# Side-chain replacements in a minibinder against a Weissella Fido domain-containing protein

The starting design was a helical minibinder of 70 residues that lay with its third helix against a largely helical surface of a Fido domain-containing protein from Weissella. All structures and binding outcomes described here were computed, and none was measured.

Target sequence: MNQVKYLTAAEVLHLNETAIATLGGGNAGVQSPRAFEVVITQPQQIVFGQEMYPTIWLKAAYMMQQIVKTPVFVDGSKRTAMLVVQTFLTANGYDPTPDFFEDVQAFTIEVTQTSNTEAVMATIADWLASVFTER

Starting binder sequence: PPERHRFMLEFLRRVADAFGFTDPEELDEMLRILRRYLETNPDASIDELKIFVYQIIILFSLKSSAFPDD

The predicted pose of the binder on its target:
């Protein structure tokens, strides 16, 4: 019934292309095909009948963290991560609030400066939940 | 369709204003980007267009980042 709508590989690559084309600054494209495949598939992973990322916020946080912290794309990692998160959440019935736009720059910098850990991922998920609203 | 274009351009103005974008030159750039997208994507749904408006605003929010995109 409340099935999550996941972004396809083509959709995520298109967001990287959009990020580069809209204001310029670098080259679009996948740097690591393996990391790219994992970002696409991991949010929907089920192990022993349990979702690895059981809330939409953790799914979005996982994608944001991996796109920022690993060399998924040639360029535009921060921009692409935020387009992916917004597009994913909006496709699933959540819209950004004014607080999201006020906070996004500072929070993205913080993510780049923190460890690639599950504890940080939970912090990202909590922030996303606080700055998006159900449509 | 001129009504769809007008509606979406006005939507961008309202969203940008609500989110604190007050520089008229920056708003004009956002409007130009949306207008070009409307012209090259005549079959895009209203939902797709709203998502693109949010993408524009995100990209402009990140434009002055202290950490240029890697």

Binder Ile58 and Leu62 sat in the middle of the interface. Ile58 rested against target Met82, Leu83, Gln86, Phe100 and Phe101, and Leu62 against target Arg79, Met82, Val104 and Gln105. Phe19, in the binder's first helix, also reached target Phe101, while the binder's acidic tail lay along target Gly76 to Arg79.

Each candidate was made from, and compared with, the best design so far, called the reference. Below, residues belong to the binder unless marked as the target's.

## Lys63Gly

Lys63Gly was predicted to be harmless, but brought no gain and was not kept. Near the end of the third helix, lysine had leaned on target Leu23, whereas glycine made no lasting contact. The salt bridge from Asp69 to target Arg79 also disappeared, suggesting that neither interaction was essential.

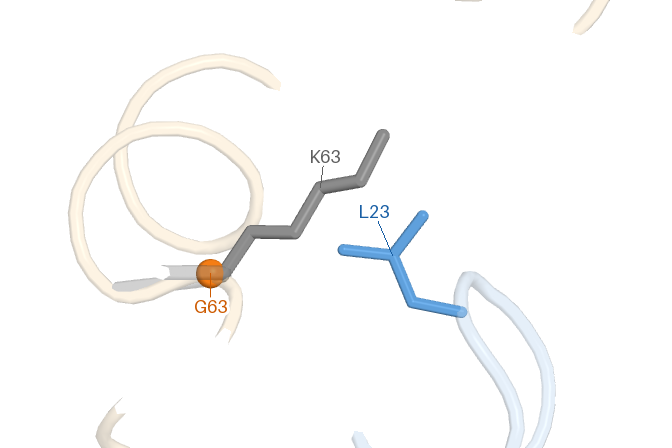
Lys63Gly beside target Leu23, with the old side chain in gray, the new residue in orange and the target in blue. Each close-up shows one of several predicted models, with close polar atoms joined by dashes; the description keeps to bonds found in a majority of the models.

## Ile58Met, Leu59Ile, Leu62Glu and Phe67Ile

The candidate combining Ile58Met, Leu59Ile, Leu62Glu and Phe67Ile scored far below the reference. The original helix residues had covered the surface around target Met82 and Leu83, and Phe67 had reached target Ile109. The altered binder could not be placed reliably, so its contacts were unknown. A charge at the largely nonpolar site of Leu62 was a plausible cause, though not an isolated one.

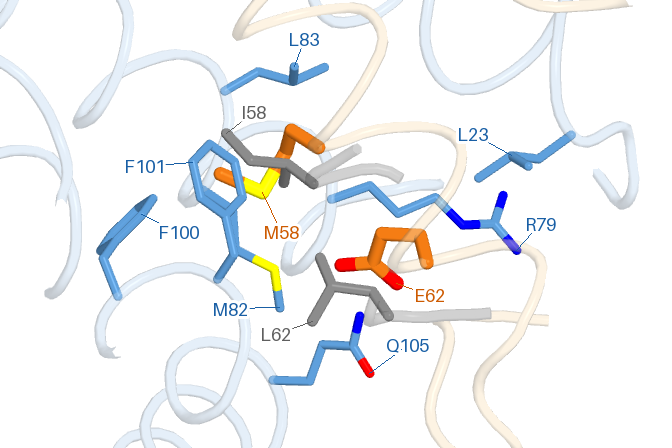
Ile58Met and Leu62Glu, with target residues including Arg79, Met82, Leu83 and Phe101.

## Asp70Ile

Asp70Ile scored about level with the reference and was set aside. The terminal aspartate had only brushed target Val74 to Lys78, and isoleucine merely grazed target Lys78. So loosely held a residue probably contributed little, whether charged or hydrophobic.

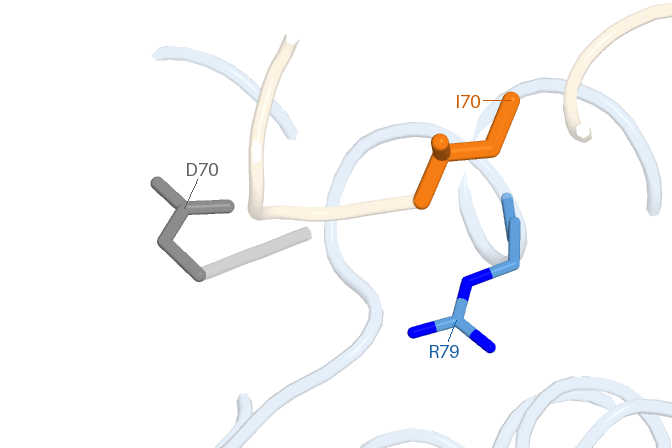
Asp70Ile with target Arg79, the old binder superimposed on the new pose.

## Phe19Ile, Tyr54Ser, Leu62Thr and Asp69Lys

Together, Phe19Ile, Tyr54Ser, Leu62Thr and Asp69Lys were predicted to be very harmful. Thr62 retained target Gln105 but no longer reached target Arg79, Met82 or Val104. Ser54 lost the tyrosine's contact with target Pro96, while Ile19 stayed on target Pro98 and Phe101. At position 69, a salt bridge to target Asp75 replaced that to target Arg79. Thinner packing along the third helix may have caused the decline, but no single replacement could be blamed.

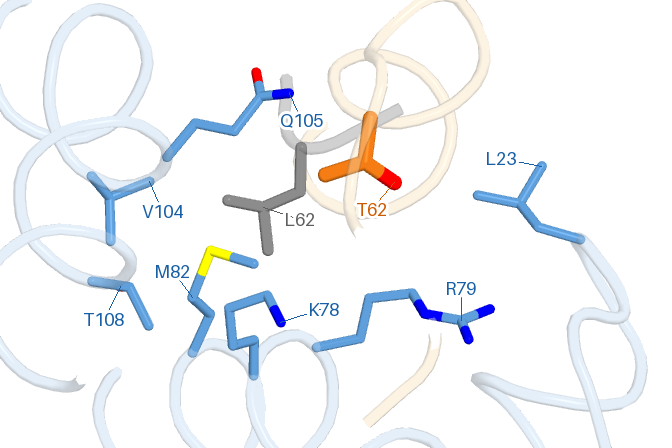
Leu62Thr among target residues including Arg79, Met82, Val104 and Gln105.

## Ile57Leu

With Ile57Leu, the binder was predicted to bind more tightly, and this candidate became the reference. Both side chains lay against target Phe101. After the replacement, Phe21 also met that ring and Ser64 formed a hydrogen bond with target Gln105, although Ser65, Pro68 and Asp69 gave up some interactions. Leucine generally suits a helix better than β-branched isoleucine, and its shape may have let neighbouring residues settle around the target's ring.

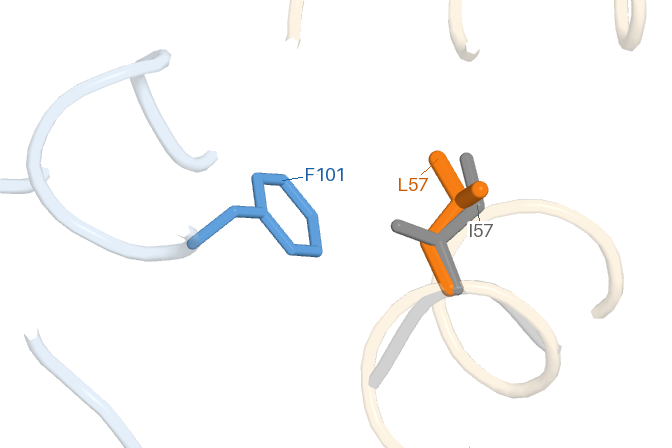
Ile57Leu next to target Phe101.

## Ile58Ala

Ile58Ala left the binder much less likely to bind, by the model. Isoleucine had spanned target Met82, Leu83, Gln86 and Phe100, of which alanine reached only Met82. Ile33, Leu59 and Phe60 lost contacts as well. Because alanine favors helices, the penalty most likely came from leaving a hydrophobic hollow unfilled. Ile58 was retained.

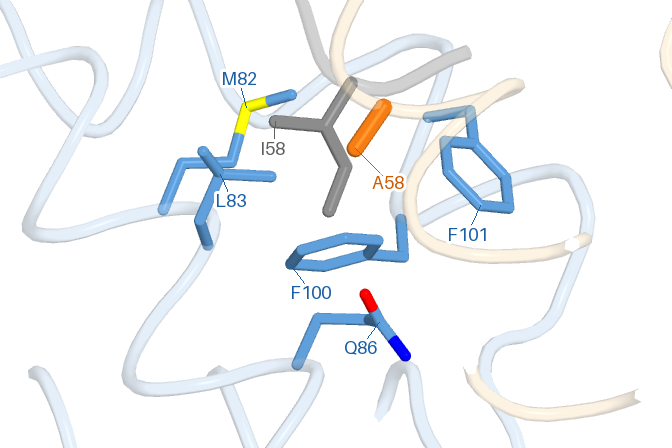
Ile58Ala with target Met82, Leu83, Gln86, Phe100 and Phe101.

## Asp70Asn

Asp70Asn made no appreciable difference to predicted binding and was not adopted. In this reference, aspartate formed hydrogen bonds to the backbone of target Ser77 and Lys78, and a salt bridge with the latter. Neutral asparagine only skimmed target Val74 and Asp75. The lost bonds were apparently worth little, perhaps because water competed for them at the exposed chain end.

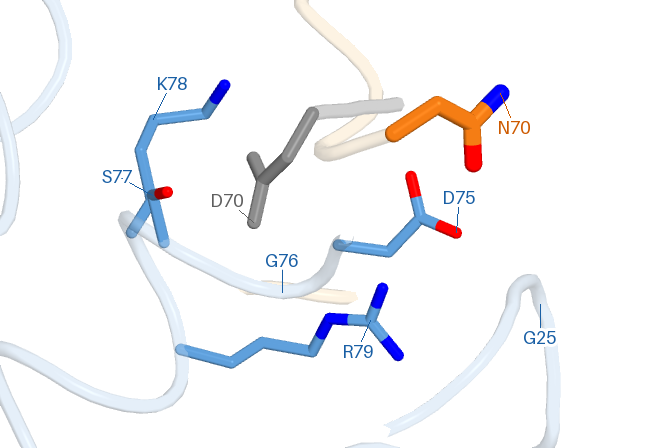
Asp70Asn with target Gly25 and Asp75 to Arg79.

## Ala18Arg, Leu62Arg, Phe67Ile and Asp70Asn

A candidate carrying Ala18Arg, Leu62Arg, Phe67Ile and Asp70Asn was predicted to bind far more weakly. Neither arginine found a stable partner, so the packing of Leu62 was lost entirely. Ile67 scarcely reached target Ile109, where phenylalanine had rested, and Asn70 was only loosely engaged. Asp70Asn had been neutral alone, which pointed to the other replacements. Arg62 seemed a likely contributor, since it put a positive charge at a nonpolar site bordered by target Arg79.

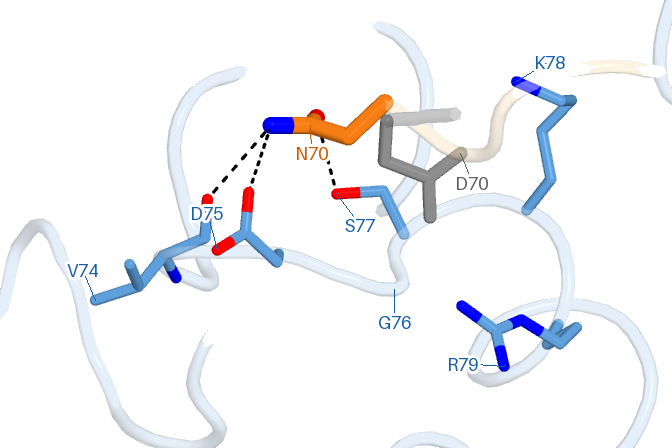
Asp70Asn alongside target Val74 to Arg79.

## Glu29Arg

The charge reversal Glu29Arg was predicted to be harmless, and the reference stayed as it was. This position in the second helix made only glancing contact with target Leu23 with either side chain. It was probably too peripheral for its charge to matter.

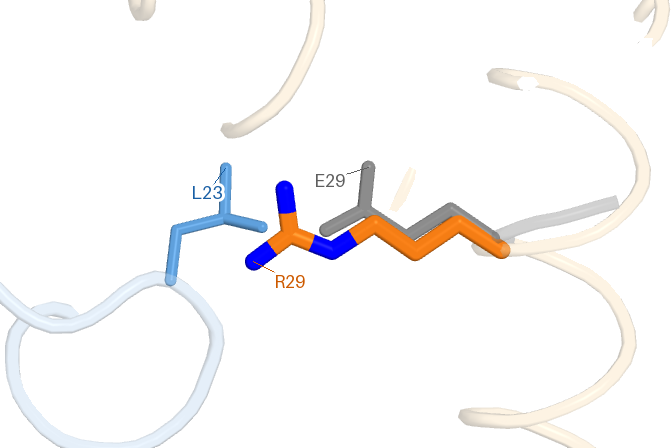
Glu29Arg near target Leu23.

## Phe19Tyr, Leu57Tyr, Phe67Val and Asp70Leu

Phe19Tyr, Leu57Tyr, Phe67Val and Asp70Leu jointly scored below the reference. Both tyrosines preserved the earlier contacts, including those with target Phe101. Val67 lost the phenylalanine's hold on target Lys78 and Ile109, Leu70 came away from the target, and Ser64 no longer bonded to target Gln105. The cost may have come from the detached tail or from hydroxyl groups near a nonpolar surface, which this candidate could not distinguish.

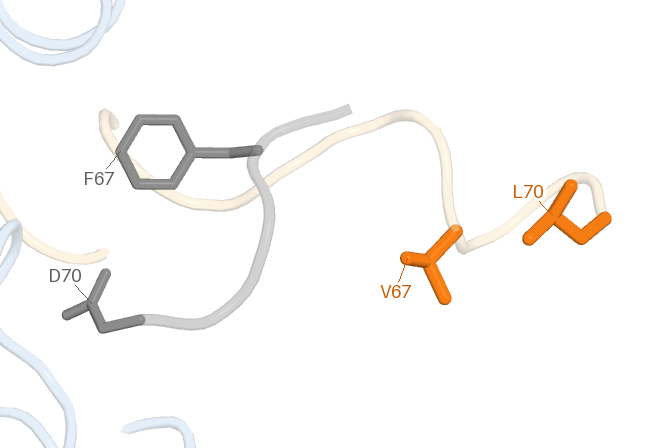
Asp70Leu and Phe67Val, with the old binder superimposed on the new pose and no target residue near enough to draw.

## Ile51Gln

Ile51Gln was predicted to be helpful and was carried forward with Leu57. Early in the third helix, isoleucine had touched target Thr90, whereas glutamine formed a hydrogen bond with target Gln86. Phe52 gained contact with target Thr18, while Tyr54 left target Gln86 and Gln55 lost its bond to target Thr87. Glutamine and threonines line this part of the target, so an amide plausibly matched it better than a hydrocarbon.

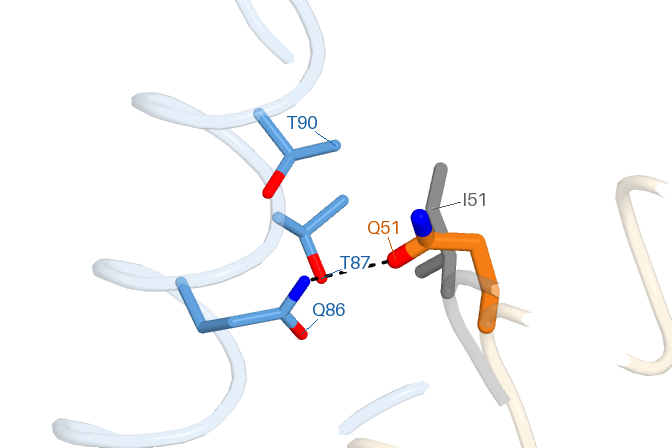
Ile51Gln with target Gln86, Thr87 and Thr90.

## Asp70Ala

With Asp70Ala the binder was about as likely to bind, by the model, and the reference was unchanged. Aspartate had bonded to the backbone of target Gly76 and paired with target Arg79. Alanine instead used its own backbone to bond to target Ser77, and Tyr54 gained contact with target Phe101. Again, the terminal carboxylate appeared dispensable.

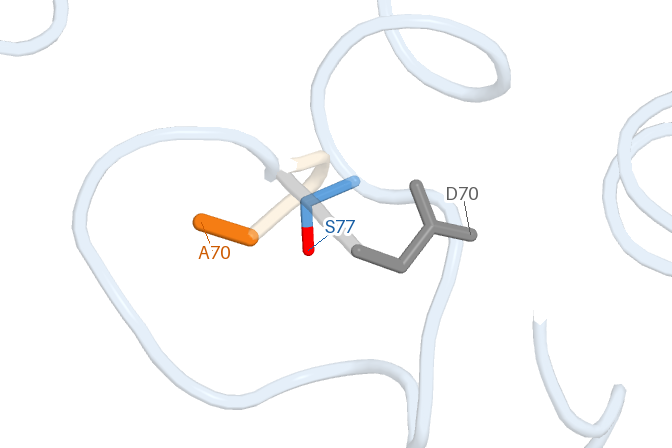
Asp70Ala with target Ser77, the old binder overlaid on the new pose.

## Gln51Ile, Leu62Phe, Ser65Ala and Asp69His

Combining Gln51Ile, Leu62Phe, Ser65Ala and Asp69His gave much weaker predicted binding. Ile51 exchanged the hydrogen bond to target Gln86 for packing against target Thr87 and Thr90, reversing a favorable replacement. Phe62 spread to target Lys78 and Thr108 but lost target Val104, and neither Ala65 nor His69 held on to the target. The wider reach of the aromatic ring did not rescue the combination, and it may itself have fitted poorly.

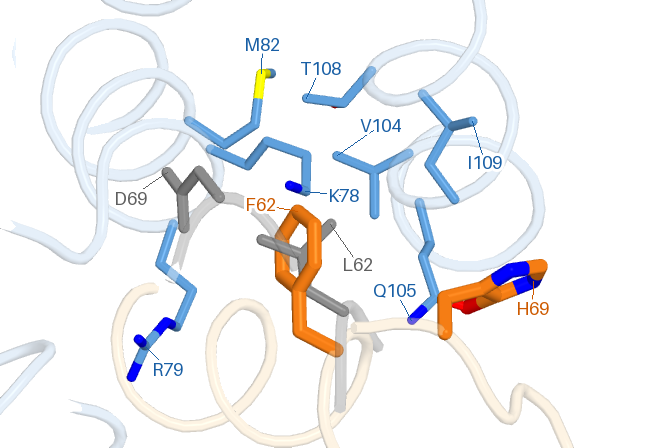
Leu62Phe and Asp69His, with target residues including Lys78, Met82, Val104 and Thr108.

## Lys63Trp

Lys63Trp was predicted to be harmful and was rejected. Tryptophan lay against target Leu23 just as lysine had, so the contacts did not explain the decline. Since glycine had been tolerated here, the bulk of the indole seemed a likelier cause than the loss of charge.

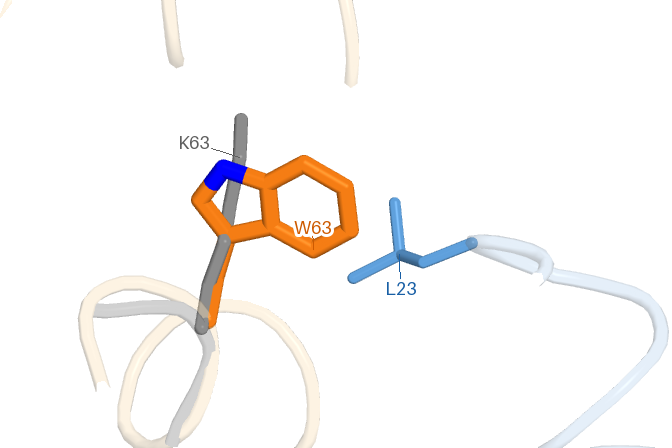
Lys63Trp beside target Leu23.

## Phe19Trp, Gln51Met, Ser65Thr and Asp70Lys

The candidate with Phe19Trp, Gln51Met, Ser65Thr and Asp70Lys scored far below the reference. Trp19 kept the partners of phenylalanine, but Phe21 lost target Phe101. Met51 lay on target Thr87 and Thr90 without the hydrogen bond to target Gln86. Thr65 added a bond from its backbone to target Gln105, and Lys70 paired with target Asp75 in place of target Arg79. The missing amide at position 51 and crowding at position 19 were both possible causes.

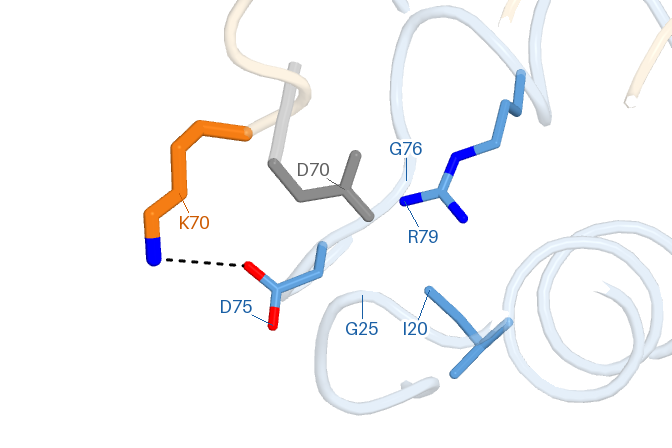
Asp70Lys with target residues including Asp75, Gly76 and Arg79.

## Leu62Phe, Ser65Ala, Asp69His and Asp70Ala

Leu62Phe, Ser65Ala, Asp69His and Asp70Ala made the binder far less likely to bind, by the model. Phe62 kept the partners of leucine and added target Lys78 and Thr108. Both alanines were disengaged, and His69 met target Glu102, away from the aspartate's site at target Gly76 to Lys78. Gln51 was present this time and Asp70Ala had been neutral alone, so suspicion fell on positions 62, 65 and 69. Additional contacts at position 62 did not guarantee a better design.

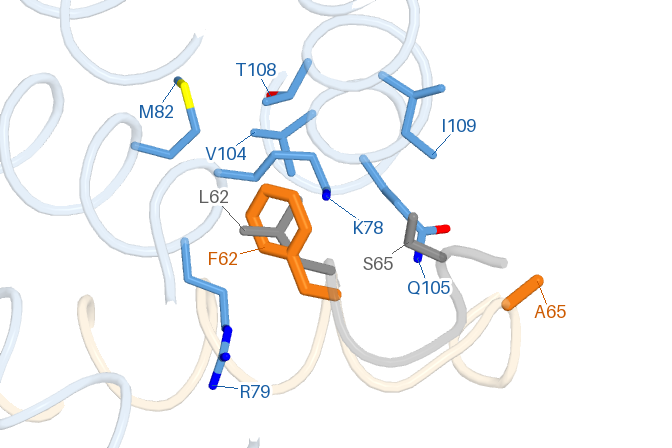
Leu62Phe and Ser65Ala, with target residues including Arg79, Met82, Gln105 and Thr108.

## Leu62Ser

On its own, Leu62Ser was predicted to be very harmful. Serine only grazed target Arg79, Met82 and Gln105 and did not reach target Val104. Phe21, Ile33 and Phe52 also lost contacts, although Tyr54 and Leu59 gained some. This candidate isolated the importance of Leu62, whose nonpolar site a short, polar side chain presumably could not fill.

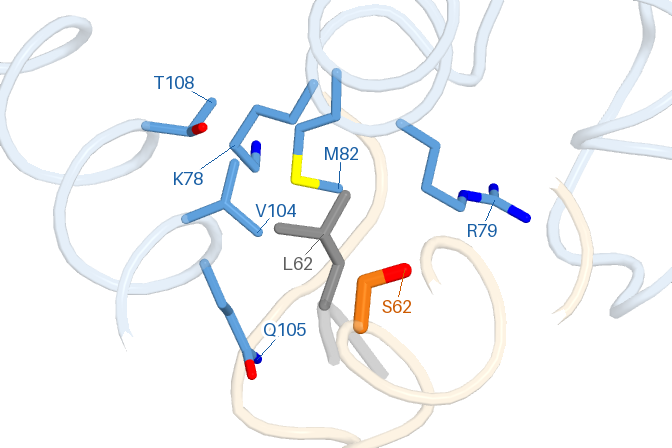
Leu62Ser with target Lys78, Arg79, Met82, Val104, Gln105 and Thr108.

## Phe19Ala, Gln55His, Asp69Asn and Asp70Ala

The candidate combining Phe19Ala, Gln55His, Asp69Asn and Asp70Ala scored above the reference, and all four replacements were kept. His55 maintained the glutamine's contact with target Leu83 and added hydrogen bonds to target Gln86 and Thr87. Gln51 gained a bond to the backbone of target Thr87, and Lys50 formed a salt bridge with target Asp95, albeit near the like charge of target Arg135.

Ala19 still touched target Phe101 but no longer target Thr97 or Pro98. Asn69 and Ala70 made no persistent contact, and Phe21 and Phe52 lost theirs. The richer polar network around His55 may have outweighed these losses, although Gln55His was never tested alone.

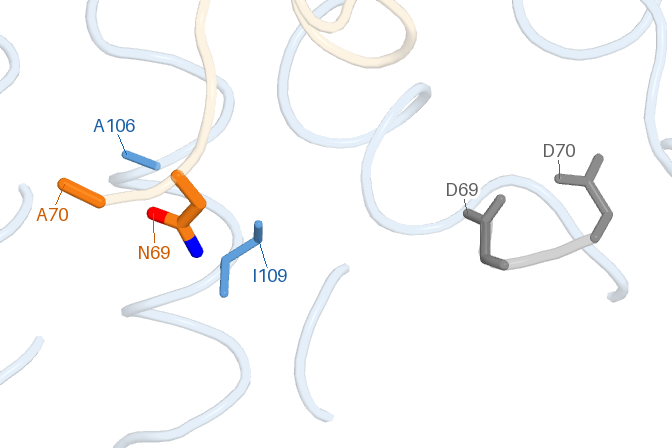
Asp70Ala and Asp69Asn with target Ala106 and Ile109, the old binder superimposed on the new pose.

## The final design

This last candidate was the best overall and scored far above the starting design, with a confidently predicted interface. It carried Phe19Ala, Ile51Gln, Gln55His, Ile57Leu, Asp69Asn and Asp70Ala.

Final binder sequence: PPERHRFMLEFLRRVADAAGFTDPEELDEMLRILRRYLETNPDASIDELKQFVYHILILFSLKSSAFPNA

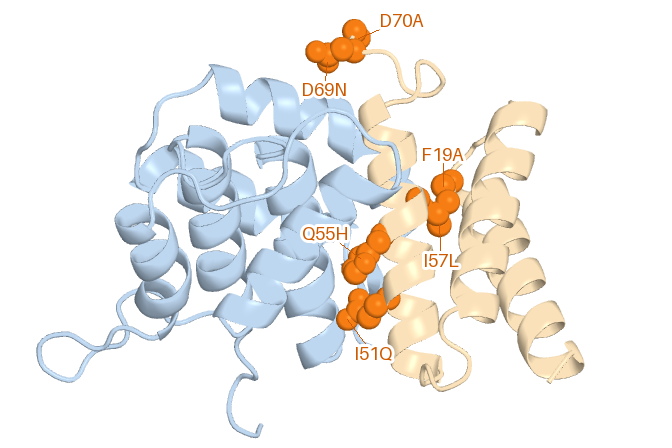
The whole final complex, with the target in pale blue, the binder in pale orange and side chains that differ from the start as orange spheres.

## What the predictions favored

The predictions favored an interface carried by the binder's third helix, with an aliphatic centre. Ile58 covered target Met82, Leu83 and Phe100, Leu62 sat by target Met82 and Val104, and Leu59, never varied alone, extended the surface toward target Thr22. Beside target Phe101, leucine was preferred to isoleucine at position 57.

Where the helix met target Gln86 and Thr87, the predictions favored side chains able to form hydrogen bonds. Glutamine at position 51 was supported by a single replacement, and histidine at position 55 only as part of a group. Positions 29 and 70 were indifferent to the single replacements tried, and the best design needed neither an acidic tail nor an aromatic residue at position 19.

The changes most clearly disfavored were shortening Ile58 to alanine and Leu62 to serine, followed by tryptophan at position 63. Charged, aromatic and threonine replacements of Leu62 were tested only in combinations, but all of those scored far below their references. Overall, the model preferred medium-sized, branched hydrophobic side chains at positions 57, 58 and 62, bordered by polar partners for target Gln86 and Thr87.